# Fitting a nanobody to a beta-ketoacyl synthase N-terminal domain-containing protein

This site asks a binder to cover nonpolar surface while satisfying the polar groups threaded through it. Leucine, tyrosine and tryptophan side chains lie among glycine-rich loops, with charged residues close by. The target is a beta-ketoacyl synthase N-terminal domain-containing protein from Pseudomonadota, and the binder is a 122-residue nanobody. Nothing here is measured: structures and effects on binding are all computed.

Target sequence: MAGNLAATLASLPLKPGYYVATDTACSAASHATTVLLRREGIGGARDYCHFERIEQTGPQSYRVTQSCAELQGGLPAQTSVVTWTIPGATRFQTRSADGWEHRARHCEQSQMPADWQANDIGDVTG

Starting nanobody: EVQLQASGGGFVQPGGSLRLSCAASGSTSSIYAVGWFRQAPGKEREFVSAISLLLPDYSYYADSVKGRFTISRDNSKNTVYLQMNSLRAEDTATYYCAPRVYSSSSGGYKYWGQGTQVTVSS

Backbone model:
């Protein structure tokens, strides 16, 4: 079963930008349903997680070591391992060590609610 | 690297208001959040407020300032403001702003600039 072993990647094979929970329309996005993905990490309303190590473990599966820190200050970043399933460049599912699952897909900024369209994320998407 | 400068401090009577500014110079493309902190003499630096640059209109406040302070930013992400209303003597401190940057795996607020003094006294 060795195949081409777990490969270490520089980034996940995902389009950078807004990702909204799959059960929510892009136009109905909220702070509770939306994260911003970039090459080096992923962040939402409460925290930003830096990708410390990305290992591909199967054709669509990845084991990602993430260091996450809450945006409200005080606590140091905490590292955990999260399983990512990426069936294509615009959607993912994550499963944390404690079993929490999150499914999201890419939303073009023009599809988001109006106030989200004005937020400058060119440093992420460019 | 990014440089943040806090300004707008001053002397004010209890119940008064001040607006602090946190202005960025250099590249701002690496910043995903800006936080305000304060430190009174003899005390540890404490969190006041933070605003996300990742998502629109998302901000945090320490319990001691909720309802009195409002954090905001301009659309260019070059300047973050802290509107401080209903000021109290215990708000007296040096106020600092600091960014969080994408490249830091520690996740902490970094690149502390100089602070601005806020003094609330009758």
């Amino acid at each position: 079963m060795a195949g081409n072993l777990a490969a270490t990647l520089a980034s996940l094979p995902l389009k950078p930008g807004y990702y909204v929970a799959t059960d929510t329309a892009c136009s109905a996005a909220s702070h509770a349903t939306t994260v911003l993905l970039r090459r080096e990490g992923i962040g939402g309303a409460r925290d930003y997680c830096h990708f410390e190590r990305i290992e591909q473990t199967g054709p669509q599966s990845y084991r990602v070591t993430q260091s996450c820190a809450e945006l409200q200050g005080g606590l140091p970043a905490q590292t955990s391992v999260v399983t990512w399933t990426i069936p294509g460049a615009t959607r993912f599912q994550t499963r944390s060590a404690d079993g929490w699952e999150h499914r999201a897909r890419h939303c073009e900024q023009s599809q988001m609610p109006a106030d989200w369209q004005a937020n400058d994320i060119g440093d992420v998407t460019g | 690297e990014v440089q943040l400068q806090a300004s707008g401090g001053g002397f004010v009577q209890p119940g008064g208001s001040l607006r602090l500014s946190c202005a960025a110079s250099g590249s701002t493309s690496s910043i995903y959040a800006v936080g305000w902190f304060r430190q009174a003499p003899g005390k540890e630096r404490e969190f006041v407020s933070a605003i996300s640059l990742l998502l629109p209109d998302y901000s945090y406040y320490a319990d001691s300032v909720k309802g009195r302070f409002t954090i905001s930013r301009d659309n260019s992400k070059n300047t973050v403001y802290l509107q401080m209303n209903s000021l109290r003597a215990e708000d007296t401190a040096t106020y600092y702003c600091a960014p969080r940057v994408y490249s830091s795996s520690s996740g902490g607020y970094k690149y502390w600039g100089q602070g601005t003094q806020v003094t609330v006294s009758s």

Numbering is sequential along each chain, with no antibody scheme. Initially, CDR2 lies against target H31, A45, Y48 and W116, while CDR3 reaches target R38, H50 and L71. Each variant is built on and compared with the template, the best design so far.

## 1. S29N, L54I, Y102S

With S29N, L54I and Y102S, the nanobody is predicted to bind better. In CDR1, N29 sits closer to target D123. In CDR2, I54 keeps leucine's contacts with target L36, G43 and Y48 and adds a backbone hydrogen bond to Y18. In CDR3, the small S102 hydrogen-bonds to target R38 and E40, which tyrosine did not. Any of the three could be responsible, and all enter the template.

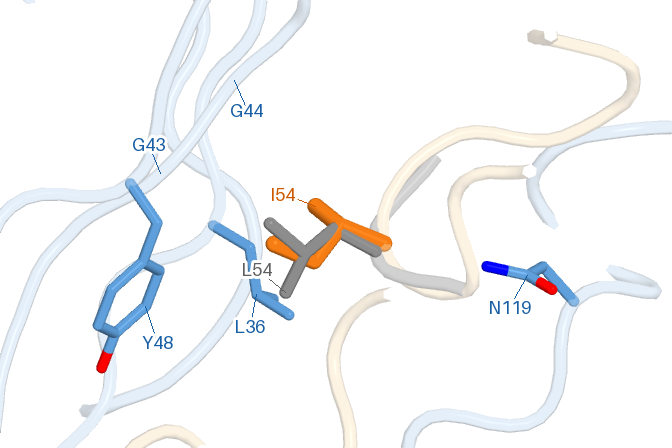
L54I beside target L36, G43, Y48 and N119, with the old side chain gray, the new one orange and the target blue. In every panel, a dashed line is a polar contact in that particular model; only those that persist from model to model count as bonds in the text.

## 2. N29S, A33S, P56V

The variant carrying N29S, A33S and P56V scores far below the template. It cannot be placed reliably, so only the old contacts offer clues. Binder P56 rests against target D115 and W116, its backbone bonded to H31. Valine may fail to hold that turn, though the CDR1 mutations could contribute.

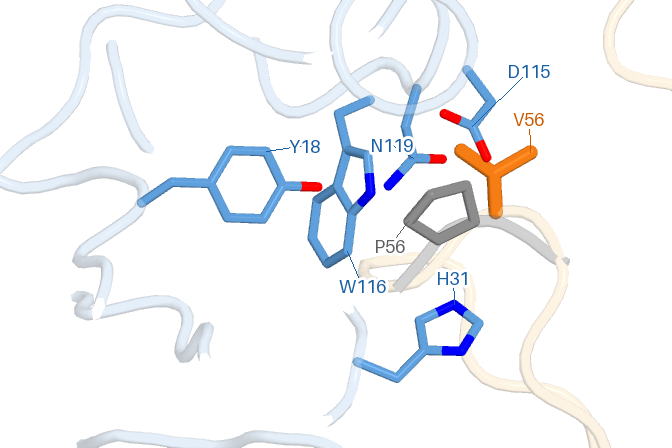
P56V overlaid on the template's pose, near target H31, D115 and W116.

## 3. Y32N, P56T, S104Y, S106G

Combining Y32N, P56T, S104Y and S106G is predicted to destabilize the complex severely. No dependable binding geometry emerges. The proline goes again, along with a CDR1 ring that covers target Y48 and L71. Those losses seem likelier causes than replacing the peripheral CDR3 serines.

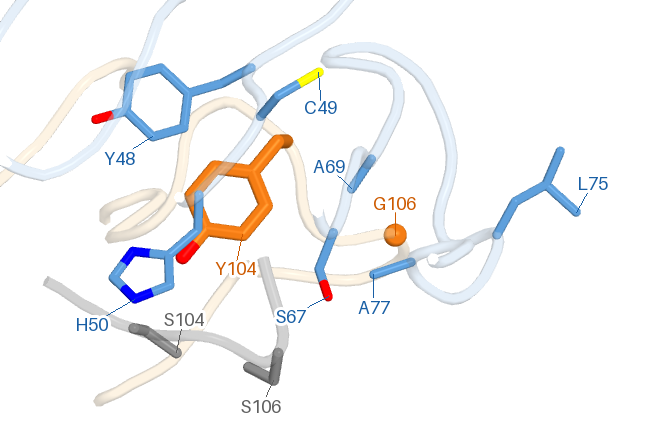
S104Y and S106G overlaid on the template's pose, near target H50, S67 and A77.

## 4. I54L, S102Y, S106T

I54L, S102Y and S106T come out behind in the prediction. Binder L54 loses the backbone bond to target Y18, and binder Y102 still bonds to target R38 but gives up E40 and H50. A new backbone bond from T106 to target A77 apparently cannot compensate. This suggests that I54, S102 or both contribute to the earlier gain.

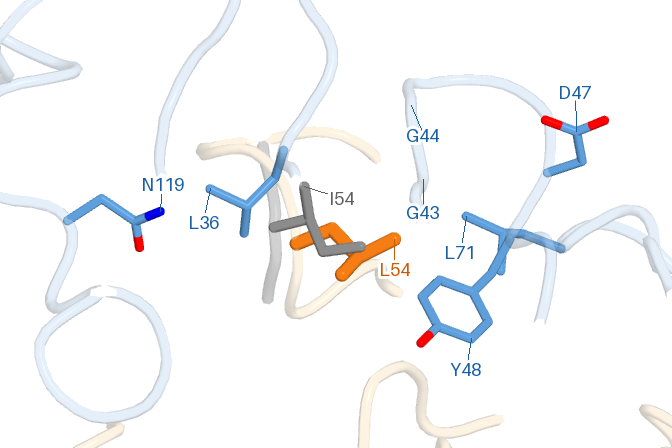
I54L among target L36, G43, Y48 and N119.

## 5. N29V, S106Q, G107E, Y109F

The modelled interface deteriorates with N29V, S106Q, G107E and Y109F. Phenylalanine lacks the hydroxyl through which binder Y109 bonds to the backbone of target L71, and V29 lets go of target D123. Binder positions 106 and 107 remain marginal, so the lost contacts are the more plausible cause.

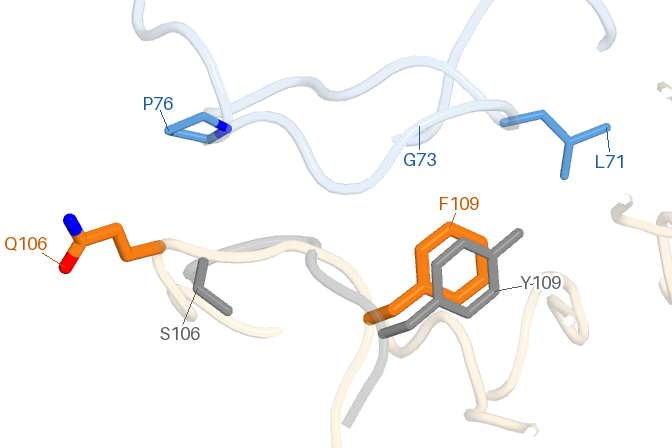
Y109F and S106Q with target L71, G73 and P76.

## 6. Y58R, S102N, S103N

Together, Y58R, S102N and S103N give a nanobody predicted to bind much worse. Binder R58 still lies against target H31 and A45, even bonding to the latter's backbone, while N103 stays peripheral. However, N102 loses serine's hydrogen bonds to target R38, E40 and H50, so polarity alone may be insufficient there.

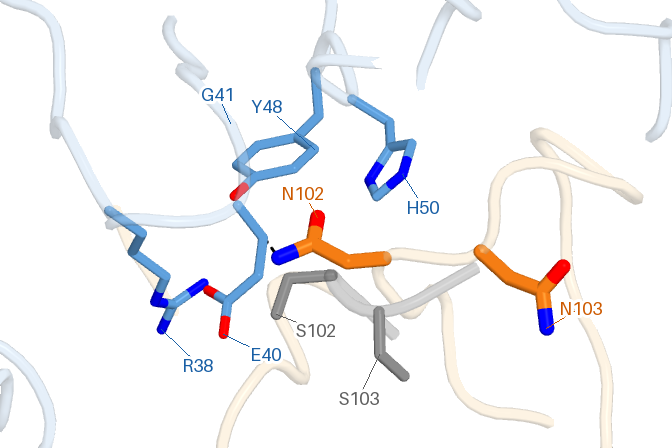
S102N and S103N near target R38, E40, Y48 and H50.

## 7. A50G, S103E, S105K

A50G, S103E and S105K put the variant far behind in the prediction. Binder G50 loses a light contact with target L71, K105 leaves target H50, and E103 only grazes that histidine. The nanobody shifts, and its S102 parts from target R38. Which mutation drives the movement is unclear.

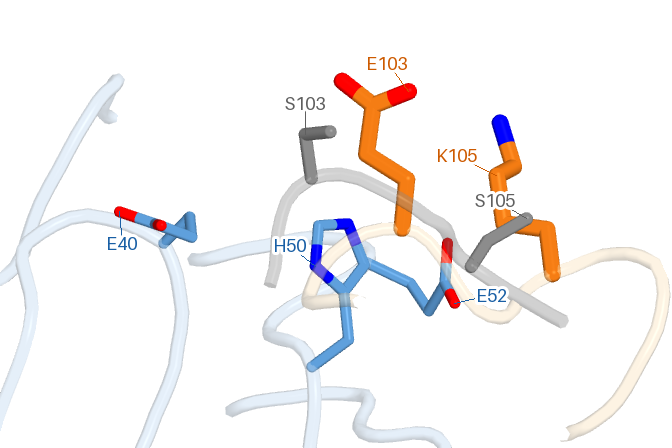
S105K and S103E with target E40, H50 and E52.

## 8. Y32E, L53R, L55A

The modelled interface improves with Y32E, L53R and L55A. In CDR2, R53 keeps the backbone bond to target N119, bonds to the backbone of D120 and forms a salt bridge with D123. A polar side chain plausibly suits this acidic loop better than leucine.

Binder E32 retains target Y48 but loses L71, while binder A55 retains target A45 and W116 but loses H31 and G44. Their former bulk appears dispensable in this combination, which becomes the template.

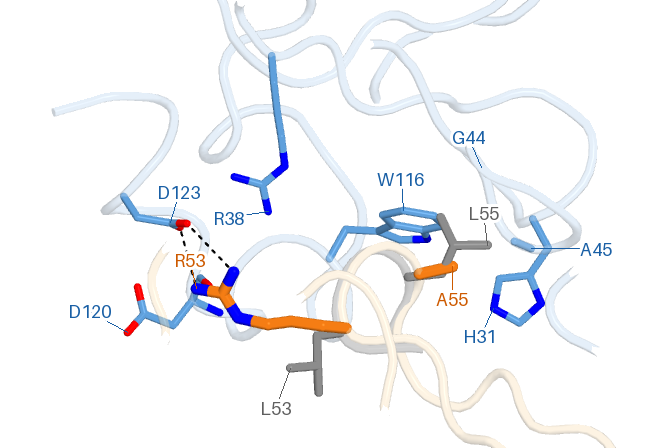
L55A and L53R with target A45, W116, D120 and D123.

## 9. P56G, V101N, S102Y, S105V

With P56G, V101N, S102Y and S105V, the design scores far below the template. Its position on the target is uncertain. The starting nanobody accommodates Y102, and binder positions 101 and 105 make little contact, so suspicion falls on exchanging CDR2's rigid proline for flexible glycine.

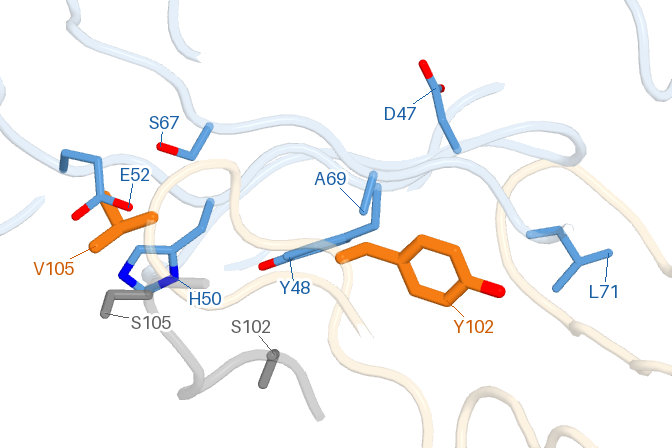
S102Y and S105V overlaid on the template's pose, near target Y48, H50 and E52.

## 10. S30D, R53Q, V101L, K110D

S30D, R53Q, V101L and K110D are predicted to stabilize the complex. Binder Q53 gives up the salt bridge to target D123 but keeps the bonds to N119 and D120. It also removes a positive charge beside target R38, which binder D30 now brushes, so reduced repulsion may explain the gain.

Nearby, binder S52 gains a hydrogen bond to target Y48. Neither L101 nor D110 in the binder touches the target consistently, leaving their roles unexplained. All four mutations carry forward.

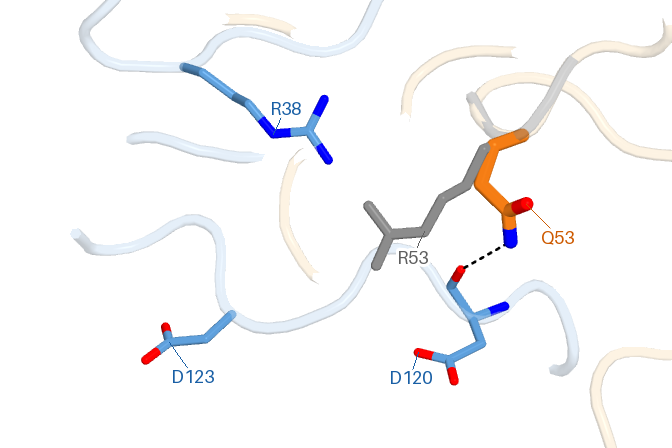
R53Q near target R38, D120 and D123.

## 11. S52P, Q53R, I54L

Predicted binding is far worse with S52P, Q53R and I54L. Proline cannot make serine's bond to target Y48, and the nanobody moves, with positions 53 and 54 losing their hold on target N119. Earlier templates accommodate both R53 and L54, making binder P52 the leading suspect.

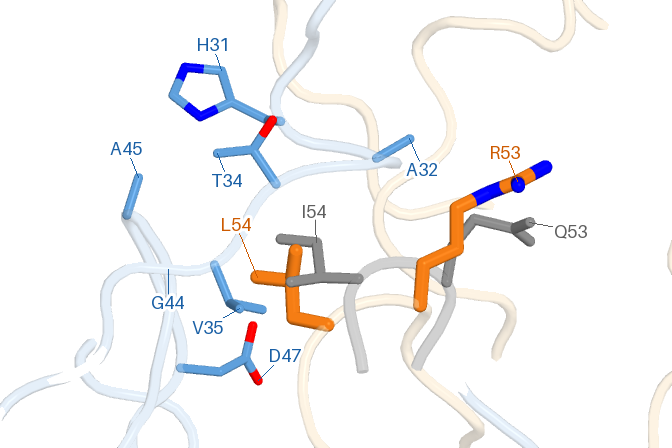
I54L and Q53R near target A32, V35 and G44, with the old binder laid onto the new pose.

## 12. A50L, S52D, R100K

A50L, S52D and R100K come out far behind in the prediction. No convincing complex forms. In the template, A50 and S52 meet target L71 and Y48, where added bulk or charge may fit poorly. Lysine also lacks the flat guanidinium of binder R100, a residue that lies against target Y48 and bonds to the E70 backbone.

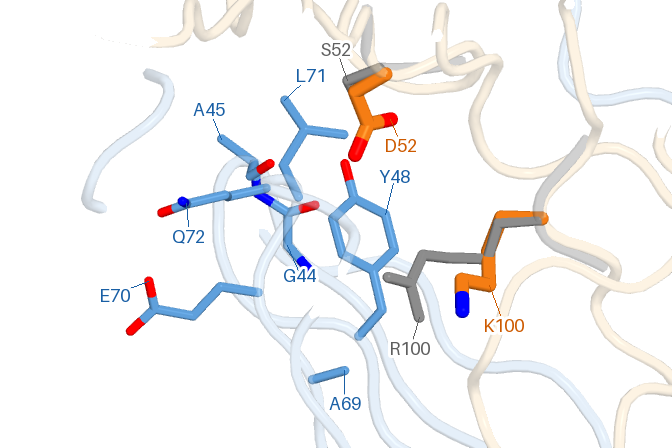
R100K and S52D overlaid on the template's pose, near target Y48, E70 and L71.

## 13. Y58D, S105A, S106D

Introducing Y58D, S105A and S106D is predicted to destabilize the complex greatly. The binding mode is unresolved. Binder Y58 normally spans target H31, A45, R46 and L71, a surface that a short carboxylate probably cannot cover. The replaced CDR3 serines make only glancing contacts.

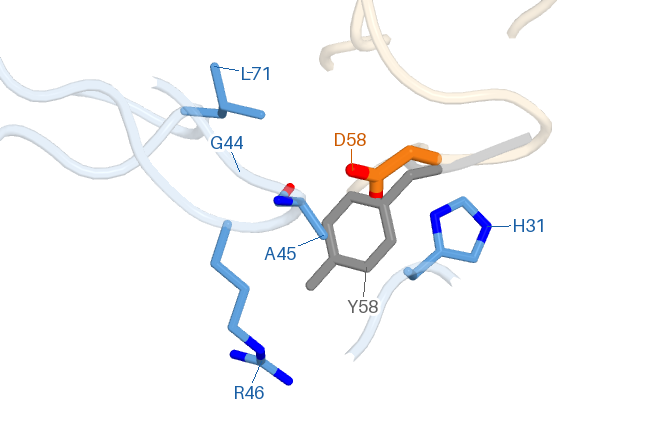
Y58D with target H31, A45, R46 and L71.

## 14. A50T, S52G, Y58V

The modelled interface deteriorates sharply with A50T, S52G and Y58V. Binder T50 still meets target L71, but G52 loses the bond to target Y48. Binder V58 keeps target H31 and A45 without reaching R46 or L71. Binder Q53 and I54 also lose contacts, suggesting that CDR2 loosens more widely.

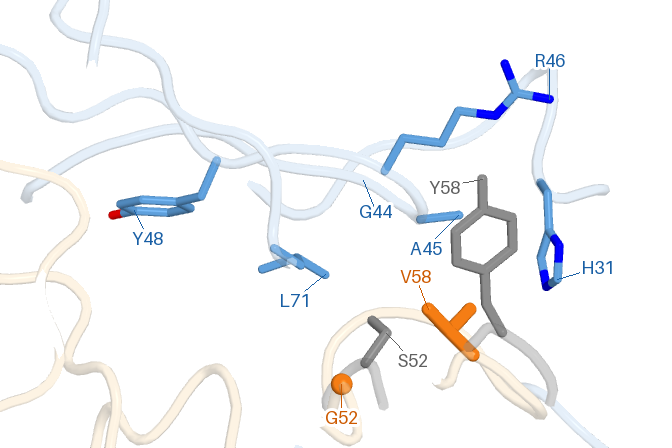
Y58V and S52G with target H31, A45, Y48 and L71.

## 15. D30E, R100E, S105Q

The variant with D30E, R100E and S105Q scores far below the template. Its placement is unreliable. Binder positions 30 and 105 only skim the target beforehand, so the charge reversal is the likeliest cause: glutamate cannot donate arginine's hydrogen bond to the backbone of target E70.

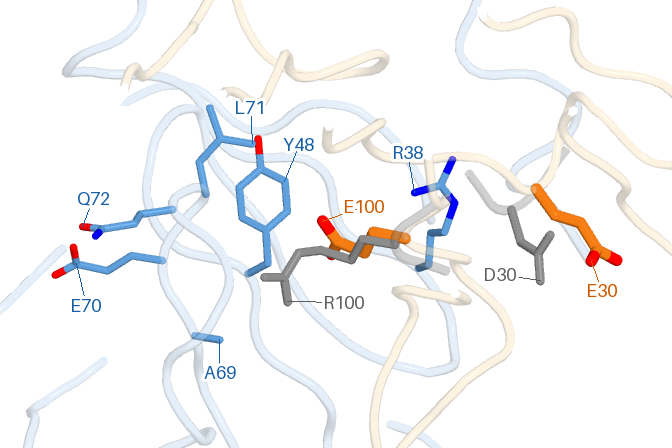
R100E and D30E overlaid on the template's pose, near target R38, Y48 and E70.

## 16. S52V, I54H, P56I, S105V

With S52V, I54H, P56I and S105V, the nanobody is predicted to bind far worse. It finds no well-defined seat. CDR2 simultaneously loses its hydroxyl beside target Y48, its aliphatic group against target L36 and its proline against target W116, so the effects cannot be separated.

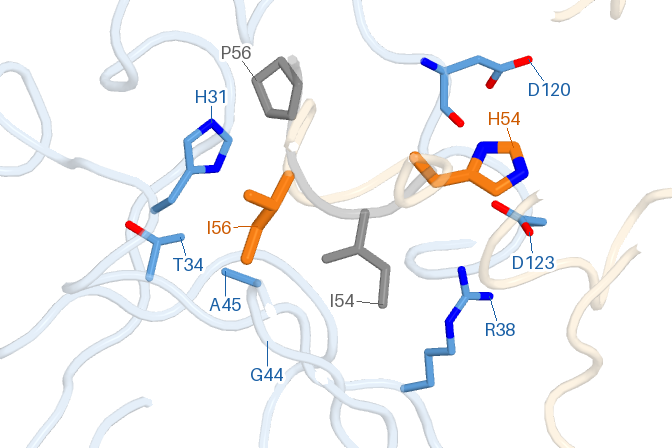
I54H and P56I with target H31, R38, G44 and A45.

## What this target wants from a binder

Variant 10 is the best design overall, scoring far above the start with a confidently predicted interface.

Final sequence: EVQLQASGGGFVQPGGSLRLSCAASGSTNDIEAVGWFRQAPGKEREFVSAISQIAPDYSYYADSVKGRFTISRDNSKNTVYLQMNSLRAEDTATYYCAPRLSSSSSGGYDYWGQGTQVTVSS

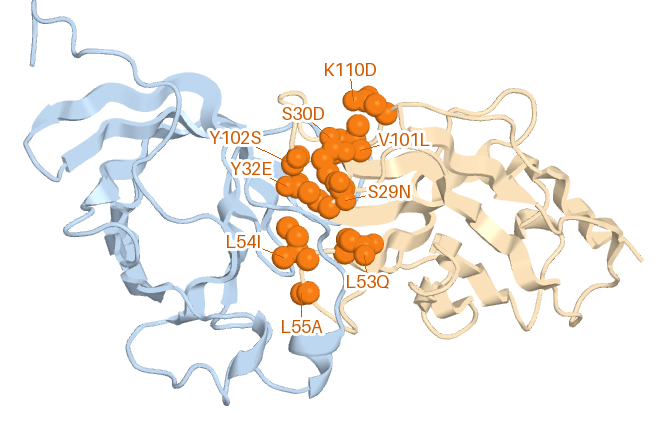
The final complex, with the target pale blue, the binder pale orange and side chains that differ from the start as orange spheres.

The predictions favor an interface centered on CDR2, although mutations always come in groups and individual preferences remain inferences. They point to a small alanine at binder position 50, a serine at 52 to bond with target Y48, and an isoleucine at 54 against target L36 and Y48. A neutral, polar glutamine appears to suit position 53, between target R38 and the acidic D120 loop. Alanine suffices at 55, while proline at 56 and a broad tyrosine ring at 58 cover the target around W116, H31 and A45.

Outside CDR2, the favored design uses R100 and Y109 to donate hydrogen bonds to the target backbone at E70 and L71. A small S102 sits beside target H50, and E32 forms a salt bridge with target R38. Framework aromatics F37, F47 and Y60 cover the target loop from L71 to G73.

The predictions argue against replacing binder A50, S52, P56, Y58 or R100, since every variant that does so falls far behind. Proline looks especially hard to spare, as no variant lacking P56 can be placed reliably. Nor does any variant that alters the lightly contacting CDR3 tip, positions 103 to 107, come out ahead, though accompanying mutations could mask a benefit.